The target is an ester cyclase from Nonomuraea roseoviolacea.

Target sequence: MLEMQKDVIRRIVREVFEQGNVEVVDELLAEDFVDHSLQHARFFSTASDREGFKQMALMARNGLSGLKAELDLVVAEGDLVAARVLATGVHDGPLMGVPPTGKPVDLADFHYFRFKNGKVSEHWNQFNALEVMQQLGVVPQP

Starting antibody Fv, with its heavy chain (HC) and light chain (LC) each numbered sequentially: VH: QVQLQQSGAELVKPGASVKISCKASGYSFGGKWMNWVKQRPGKGLEWIGQILPVFDLINYNGKFKGKATLTADKSSSTAYMQFSSLTSEDSAVYFCARIAMLLSGAMDYWGQGTTLTVSS VL: DIQMTQTTSSLSASLGDRVSISCRASQDIRKFLNWYQQKPDGTVKLLIHYSSTLQSGVPSRFSGSGFGTDYSLTITNLEQEDIATYFCQQSLNDPRTFGAGTKLEIK

Structure prediction before any mutation:
Amino acid sequence: MLEMQKDVIRRIVREVFEQGNVEVVDELLAEDFVDHSLQHARFFSTASDREGFKQMALMARNGLSGLKAELDLVVAEGDLVAARVLATGVHDGPLMGVPPTGKPVDLADFHYFRFKNGKVSEHWNQFNALEVMQQLGVVPQP
Amino acid sequence: QVQLQQSGAELVKPGASVKISCKASGYSFGGKWMNWVKQRPGKGLEWIGQILPVFDLINYNGKFKGKATLTADKSSSTAYMQFSSLTSEDSAVYFCARIAMLLSGAMDYWGQGTTLTVSS
Amino acid sequence: DIQMTQTTSSLSASLGDRVSISCRASQDIRKFLNWYQQKPDGTVKLLIHYSSTLQSGVPSRFSGSGFGTDYSLTITNLEQEDIATYFCQQSLNDPRTFGAGTKLEIK
Repeated sequence: MLEMQKDVIRRIVREVFEQGNVEVVDELLAEDFVDHSLQHARFFSTASDREGFKQMALMARNGLSGLKAELDLVVAEGDLVAARVLATGVHDGPLMGVPPTGKPVDLADFHYFRFKNGKVSEHWNQFNALEVMQQLGVVPQP
Repeated sequence: QVQLQQSGAELVKPGASVKISCKASGYSFGGKWMNWVKQRPGKGLEWIGQILPVFDLINYNGKFKGKATLTADKSSSTAYMQFSSLTSEDSAVYFCARIAMLLSGAMDYWGQGTTLTVSS
Repeated sequence: DIQMTQTTSSLSASLGDRVSISCRASQDIRKFLNWYQQKPDGTVKLLIHYSSTLQSGVPSRFSGSGFGTDYSLTITNLEQEDIATYFCQQSLNDPRTFGAGTKLEIK
């Protein structure tokens, strides 16, 4: 159970986000998948289904070159898995409304995944958008 | 449910200043870029600039720097664009438009437009 | 600045026809290309973003394609409501820039 869940999450991180193989989303996420991420809905205006998840992955990949994502912390209880992903890249495409700056981006990306029948059925994501904007040099650092 | 309601048409003399408003509803105003676009009759569209209200971050098209001033009032969810030293070349329809942050630069909701006429 | 060129300024077609509107960028814009529709009453809406992604609520008879410098908008089964001017816009670099527009008329 936990090892299968971890393997699914590793494939999402590597194949969907790092490699941009968004078709893998249809294999790993349930057909009735729901994304509850408030930041996705409110800030990015993405749909809450599998297509919305693909759009978030494409935005990250298109905005950041050399994108690397490391799954460094994973905790599971029942059908719920919490994960921390460490992501790095270079800002060489439009990202969060900011035209390319060439600056490095380094962030921790937090996720909850709920599993149903071996597939991800629900997702919660949060990252520190203010910190990213500070790294891009458009918001002053403290 | 997202709506952008712009202020009414303006008729002004050369050399005057004007301030056009764009009132937003149906979304979190502070966290999304508000853009301004110029359209002269029978012409294409020109991007003027954008503002992110939560941080008062402003990017201008260099062509409009010093001509247009963008501001926002978060408490009223209203963006403003002010022009100074108006000439007949400033006669146009002006739109506010929100960015779809997913693929930055795509403007997913537009105001109805505000016609500005500068007559000598 | 990246210049966007729509060489066809106006286009006339019949109901039910298929039309394509071209847009060329002065440099590679990596699919950061959006299409807008402006109705005769002046209202503007987003049709396509990121070259080929259909905006929610837009009929599937609209489609976009292209990469690099060459992009197109295709409309099939033309309807009366498609009378409009169509603009492309690049969103890779500031200043964001638009094509001059292609006015579509129905005979």

Every structure here, and every rise, fall or standstill in binding, is computed rather than measured.

Is it true that LC Y50F + LC L92G + LC N93Y would leave binding unaffected? No, binding is predicted to drop. In the starting design, LC Y50 hydrogen-bonds to and rests against the target's N62, LC L92 lies against its P94, and LC N93 only grazes its P100. Phenylalanine lacks the hydroxyl for that bond, and glycine has no side chain to cover a proline. Either loss could matter, but the variant cannot be placed reliably on the target, so its contacts are unknown. The starting design remains the parent sequence.

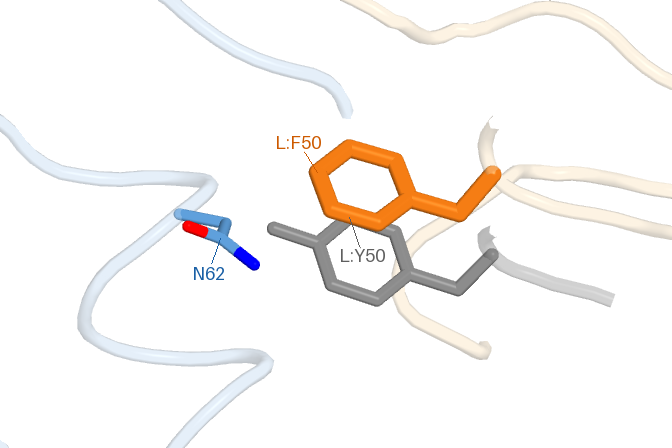
LC Y50F is shown beside target N62, with the old side chain gray, the new one orange and target residues blue. Throughout, dashed lines are the polar contacts of just the one model drawn; the description keeps to bonds found in a majority of the models.

How does HC A100N rate as a modification? Beneficial, most likely, going by the prediction. The alanine in CDR-H3 makes no lasting contact, whereas asparagine lies against target F44 and hydrogen-bonds to its backbone. HC L102 also reaches F44 and LC L92 reaches target P100, although HC R98 loses its bond to target S45. A small amide that engages the backbone plausibly explains the gain. This variant becomes the parent sequence.

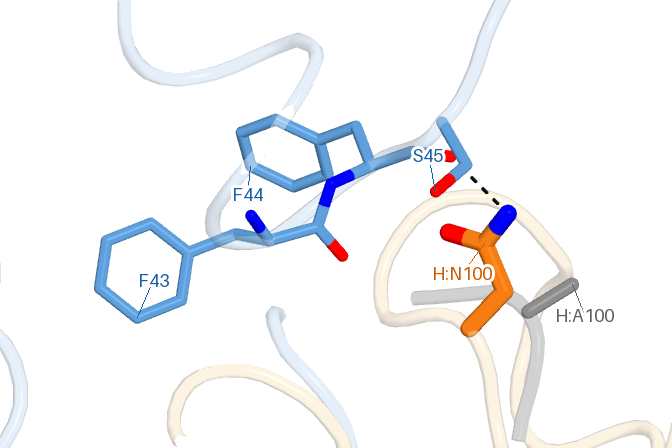
HC A100N is shown with target F43, F44 and S45.

Might HC G31Y + HC W33Y + HC M101Q be expected to bind more poorly? Yes, poorer binding is expected. HC Y31 turns a glancing contact into packing against target F43, and HC Y33 keeps tryptophan's backbone bond to target M96 and its contact with G97. HC Q101 still touches target F44 and M96, but loses methionine's packing and backbone bond with F43. A polar amide in this greasy patch is a plausible cause, though it is not tested alone. The parent sequence stays.

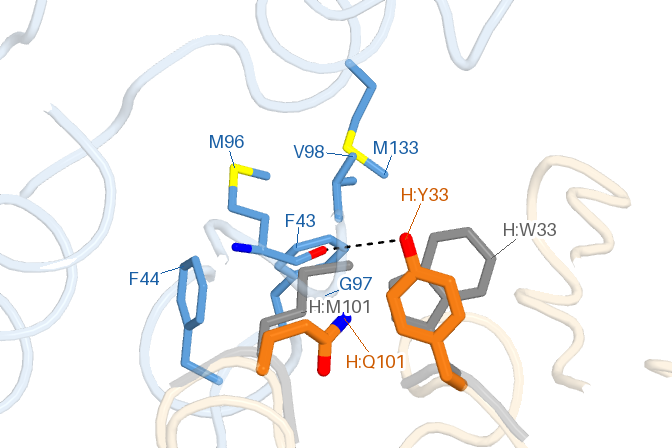
HC M101Q and HC W33Y are shown with target F43, F44, M96, G97 and M133.

Is the HC G31V + HC L52R + HC S104K + LC F32N version a better binder than the parent sequence? No, it is predicted to be far poorer. The three original HC residues only brush the target, while LC F32 lies across target N62, G93 and P94. The swaps remove that ring and put positive charges near the nonpolar target residues M133 and P94. Either could be costly, but no dependable bound structure emerges to tell them apart. None is kept.

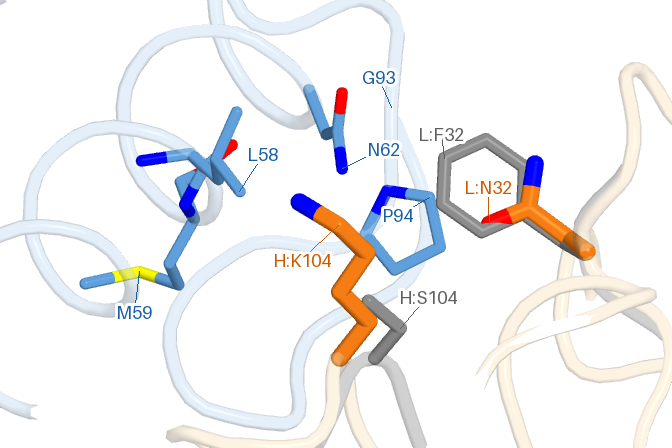
LC F32N and HC S104K are shown near target M59, N62, G93 and P94, with the variant laid onto the earlier design's pose.

Which direction does affinity move with HC L102F? Downward, in the prediction. This CDR-H3 leucine nestles among target F44, T46, Q55, M56 and M59. Phenylalanine keeps most of those neighbors but loses M56. Both side chains are hydrophobic, so the inference is one of shape: a broad, flat ring seems to fit less well here. Leucine stays.

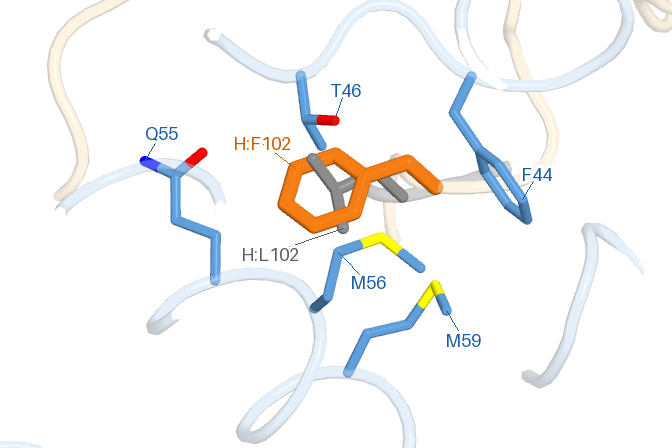
HC L102F is shown among target F44, T46, Q55, M56 and M59.

Does HC G31Y + HC K32H + HC G105N make the binder stick better? Yes, it improves predicted binding. In CDR-H1, HC Y31 lies against target R42 and F43, which glycine hardly reaches. HC H32 keeps lysine's bond to target S45 but gives up its F43 contact and its backbone bonds to A41 and R42. In CDR-H3, HC N105 touches target G97 and bonds to its backbone, where glycine had no stable contact.

HC W33 also gains target M133 and V138, while HC N100 lets go of F44. The added ring and backbone bond may outweigh the losses, though no single swap can be credited. All three enter the parent sequence.

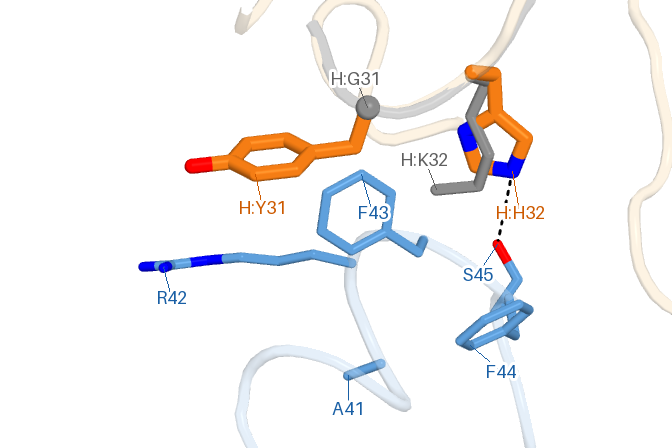
HC K32H and HC G31Y are shown with target A41, R42, F43, F44 and S45.

Is it true that HC V54M + LC S91I + LC L92S + LC R96L would leave binding unchanged? No, it is predicted to fall sharply. HC M54 loses valine's contact with target F43, and LC S92 retains only a trace of leucine's contact with target P100. LC I91 gains target P94 and LC L96 gains P99, but leucine cannot make arginine's hydrogen bond to the target's G97 backbone. The new proline contacts apparently fail to repay these losses, and the parent sequence stands.

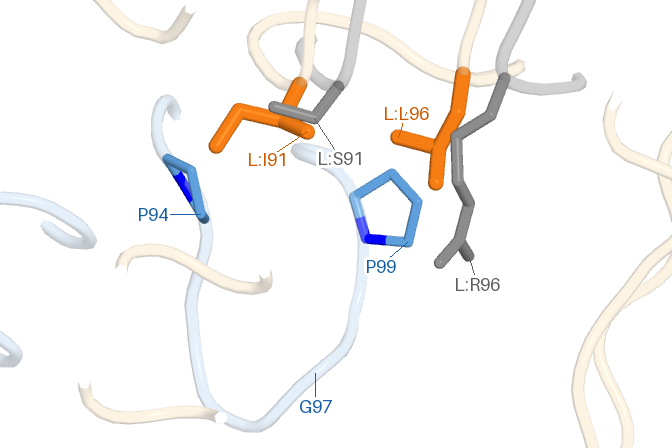
LC S91I and LC R96L are shown with target P94, G97 and P99.

How does HC S28A + HC Q50Y + LC R96V rate? Harmful, most likely, as modelled. HC A28 touches target R42 as serine does. HC Q50 and LC R96, however, both hydrogen-bond to the target's G97 backbone, and neither replacement does: tyrosine merely skims G97 and P99, and valine makes no lasting contact. Despite some gains elsewhere, this suggests that the target loop needs its polar partners. The swaps are dropped.

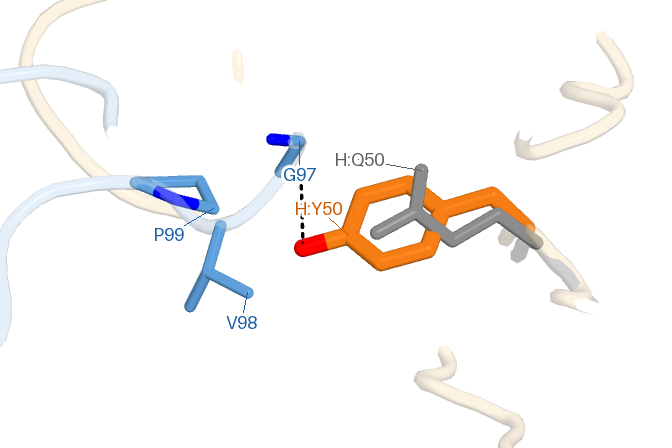
HC Q50Y is shown with target G97, V98 and P99.

Might HC H32W + HC M101Y + LC N93Y be expected to bind less well? Yes, weaker binding is expected. HC W32 trades histidine's bond to target S45 for one to the R42 backbone and spreads over F43, F44 and S45. HC Y101 keeps methionine's packing partners and adds target G97, while LC Y93, like asparagine, hardly reaches target P99. The lost S45 bond, or HC W33 slipping off target M133, may count, but the richer contacts do not readily explain the decline. The parent sequence is retained.

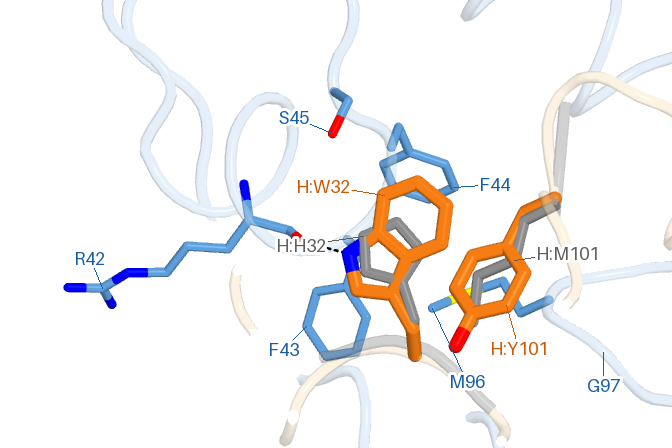
HC M101Y and HC H32W are shown with target R42, F43, F44, S45, M96 and G97.

Is the HC L57I + HC M101L + HC L102I version a better binder than the parent sequence? No, it is modelled as a poorer one. In CDR-H2, HC L57 spans target L130, M133, V138, V139 and P140, and isoleucine keeps only V139. HC L101 holds target F44 and M96 but loses F43, as glutamine did earlier. HC I102 adds target Q55 and M56 to leucine's contacts. Even these conservative swaps redistribute the packing, and the losses seem to dominate. None carries forward.

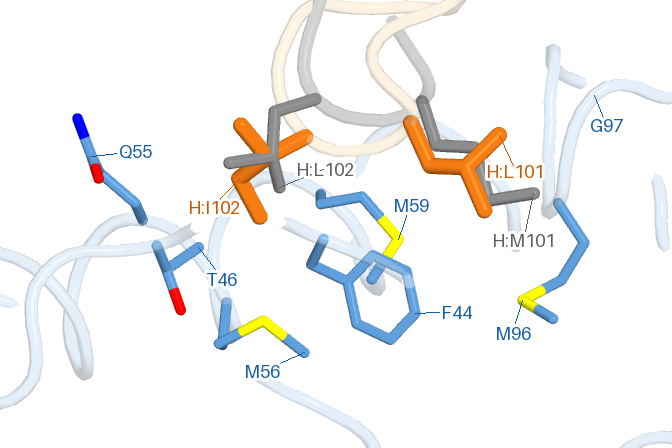
HC L102I and HC M101L are shown with target F44, T46, Q55, M56, M59 and M96.

Which way does affinity move with LC L92I? Nowhere much; the predicted affinity stays about level. Both side chains rest on target P100 from CDR-L3, so this contact appears indifferent to where the side chain branches. The parent sequence keeps leucine.

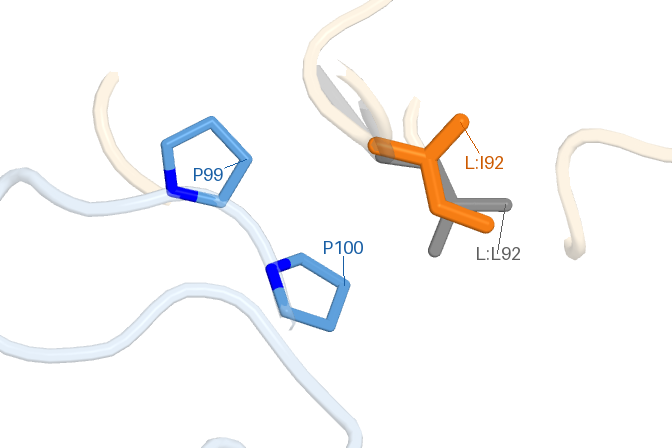
LC L92I is shown with target P99 and P100.

Does HC W33Y + HC L57I + HC N105D + LC L92F make the binder hold on better? Yes, predicted binding improves. LC F92 reaches target P94 as well as leucine's partner P100, and aromatic faces generally pair well with proline rings. HC Y33 preserves the target M96 backbone bond and G97 contact, while giving up M133 and V138. HC I57 covers those two and V139, though it loses L130 and P140. HC D105 keeps the bond to the target's G97 backbone without asparagine's packing.

Elsewhere, HC H32 gains target F43, HC F55 gains M133, and HC R98 bonds to S45 again. The credit belongs to the combination, and since HC W33Y and HC L57I each appeared in a weaker variant, their context seems to matter. This becomes the parent sequence.

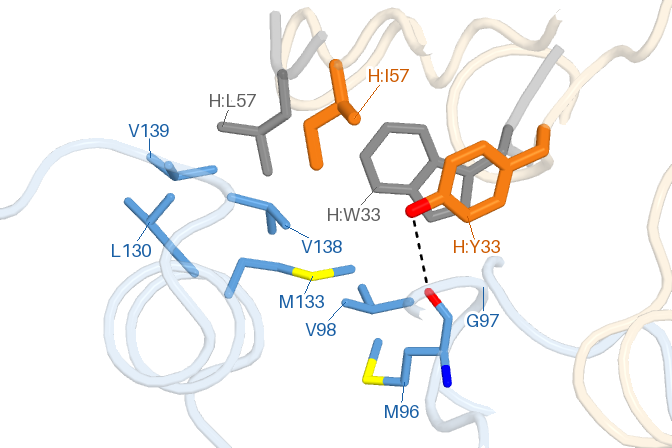
HC W33Y and HC L57I are shown with target M96, G97, L130, M133, V138 and V139.

Is it true that HC L52F + HC V54I + LC F32Y would make no difference? No, binding is predicted to weaken. HC F52 reaches target F43, where leucine only grazes M133, but HC I54 loses valine's hold on F43. LC Y32 keeps target P94 and exchanges packing against N62 for a bond to its backbone. LC Y50 also stops packing against N62, and HC Q50 loses its bond to target G97. These knock-on losses may outweigh the new contacts, and the parent sequence stays.

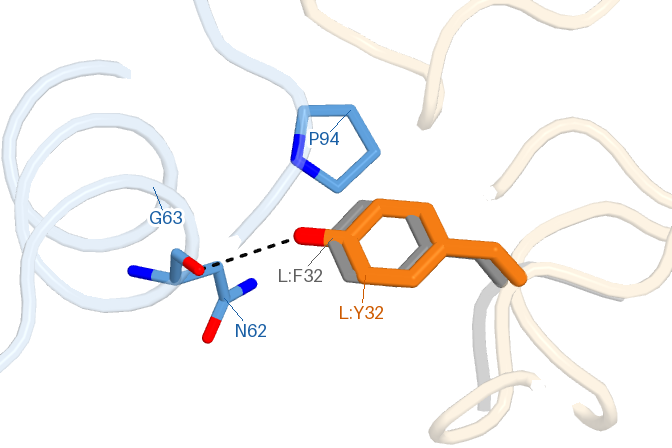
LC F32Y is shown with target N62, G63 and P94.

How does HC S28Q + HC H32L + HC Y33L + LC F92W rate? Very harmful, most likely, according to the prediction. In the parent sequence, HC S28 touches target R42, HC H32 bonds to S45 and the R42 and F43 backbone, and HC Y33 bonds to the M96 backbone. Leucine side chains cannot form hydrogen bonds, and tryptophan may be too bulky where LC F92 meets target P94 and P100. With no trustworthy model of the complex, these remain guesses. The variant is set aside.

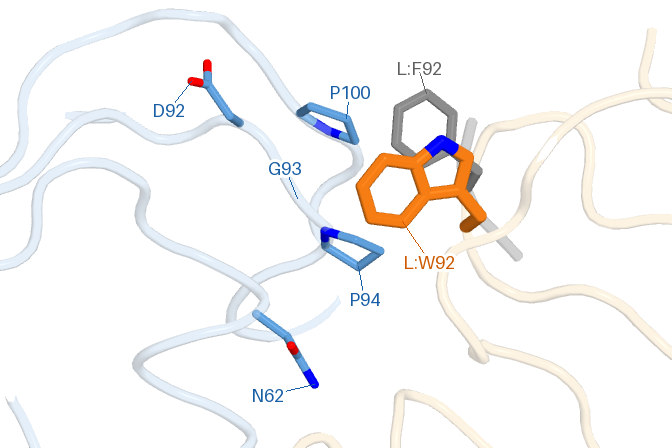
LC F92W is shown with target N62, D92, G93, P94 and P100.

Might HC L103I + LC R30N + LC F32N + LC F92W be expected to bind more poorly? Yes, much poorer binding is expected. HC L103 scarcely meets target Q55, but LC R30 bonds to the backbone of target N62 and D92, and LC F32 and LC F92 both lie against target P94. Short asparagines probably supply neither arginine's reach nor phenylalanine's surface. The variant finds no convincing placement, as in the earlier variants with LC F32N or LC F92W, though neither swap is tested alone. The parent sequence is unchanged.

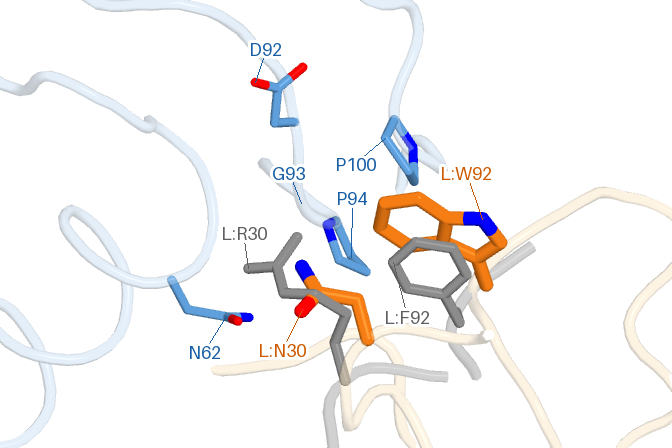
LC F92W and LC R30N are shown with target N62, D92, G93, P94 and P100.

The best design overall is that parent sequence, carrying HC G31Y + HC K32H + HC W33Y + HC L57I + HC A100N + HC G105D + LC L92F. It is predicted to bind far better than the starting design, with a confidently modelled interface.

Final sequence: VH: QVQLQQSGAELVKPGASVKISCKASGYSFGYHYMNWVKQRPGKGLEWIGQILPVFDIINYNGKFKGKATLTADKSSSTAYMQFSSLTSEDSAVYFCARINMLLSDAMDYWGQGTTLTVSS VL: DIQMTQTTSSLSASLGDRVSISCRASQDIRKFLNWYQQKPDGTVKLLIHYSSTLQSGVPSRFSGSGFGTDYSLTITNLEQEDIATYFCQQSFNDPRTFGAGTKLEIK

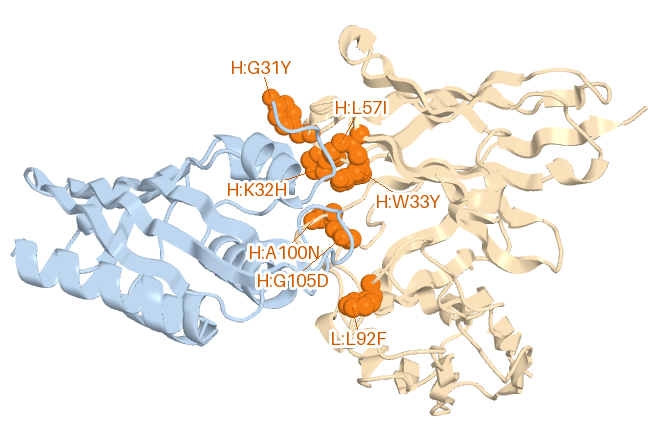
The final complex is shown with the target pale blue, the binder pale orange and the side chains that differ from the start as orange spheres.

Against this target, the predictions favor well-fitted nonpolar side chains on the greasy patches and polar ones beside exposed backbone. HC Y31, HC V54, HC F55 and HC M101 surround target F43, and HC L102 fills the patch from F44 to M59. HC F55 and HC I57 between them cover target L130, M133, V138 and V139, while LC F32 and LC F92 present rings to P94. HC N100 is favored on its own, although its contact with target F44 does not persist.

The favored hydrogen bonds run from HC H32 and HC R98 to target S45, from HC Y33 to the M96 backbone, and from HC Q50, HC D105 and LC R96 to the G97 backbone. LC Y50 and LC R30 secure target N62.

The predictions argue most directly against phenylalanine at HC 102. From combined swaps, they also discourage replacing HC M101, HC V54 or LC F32, removing the partners of target G97, and putting glycine, serine or tryptophan at LC 92. Extra contacts alone do not reliably improve predicted binding, particularly when they cost an existing hydrogen bond.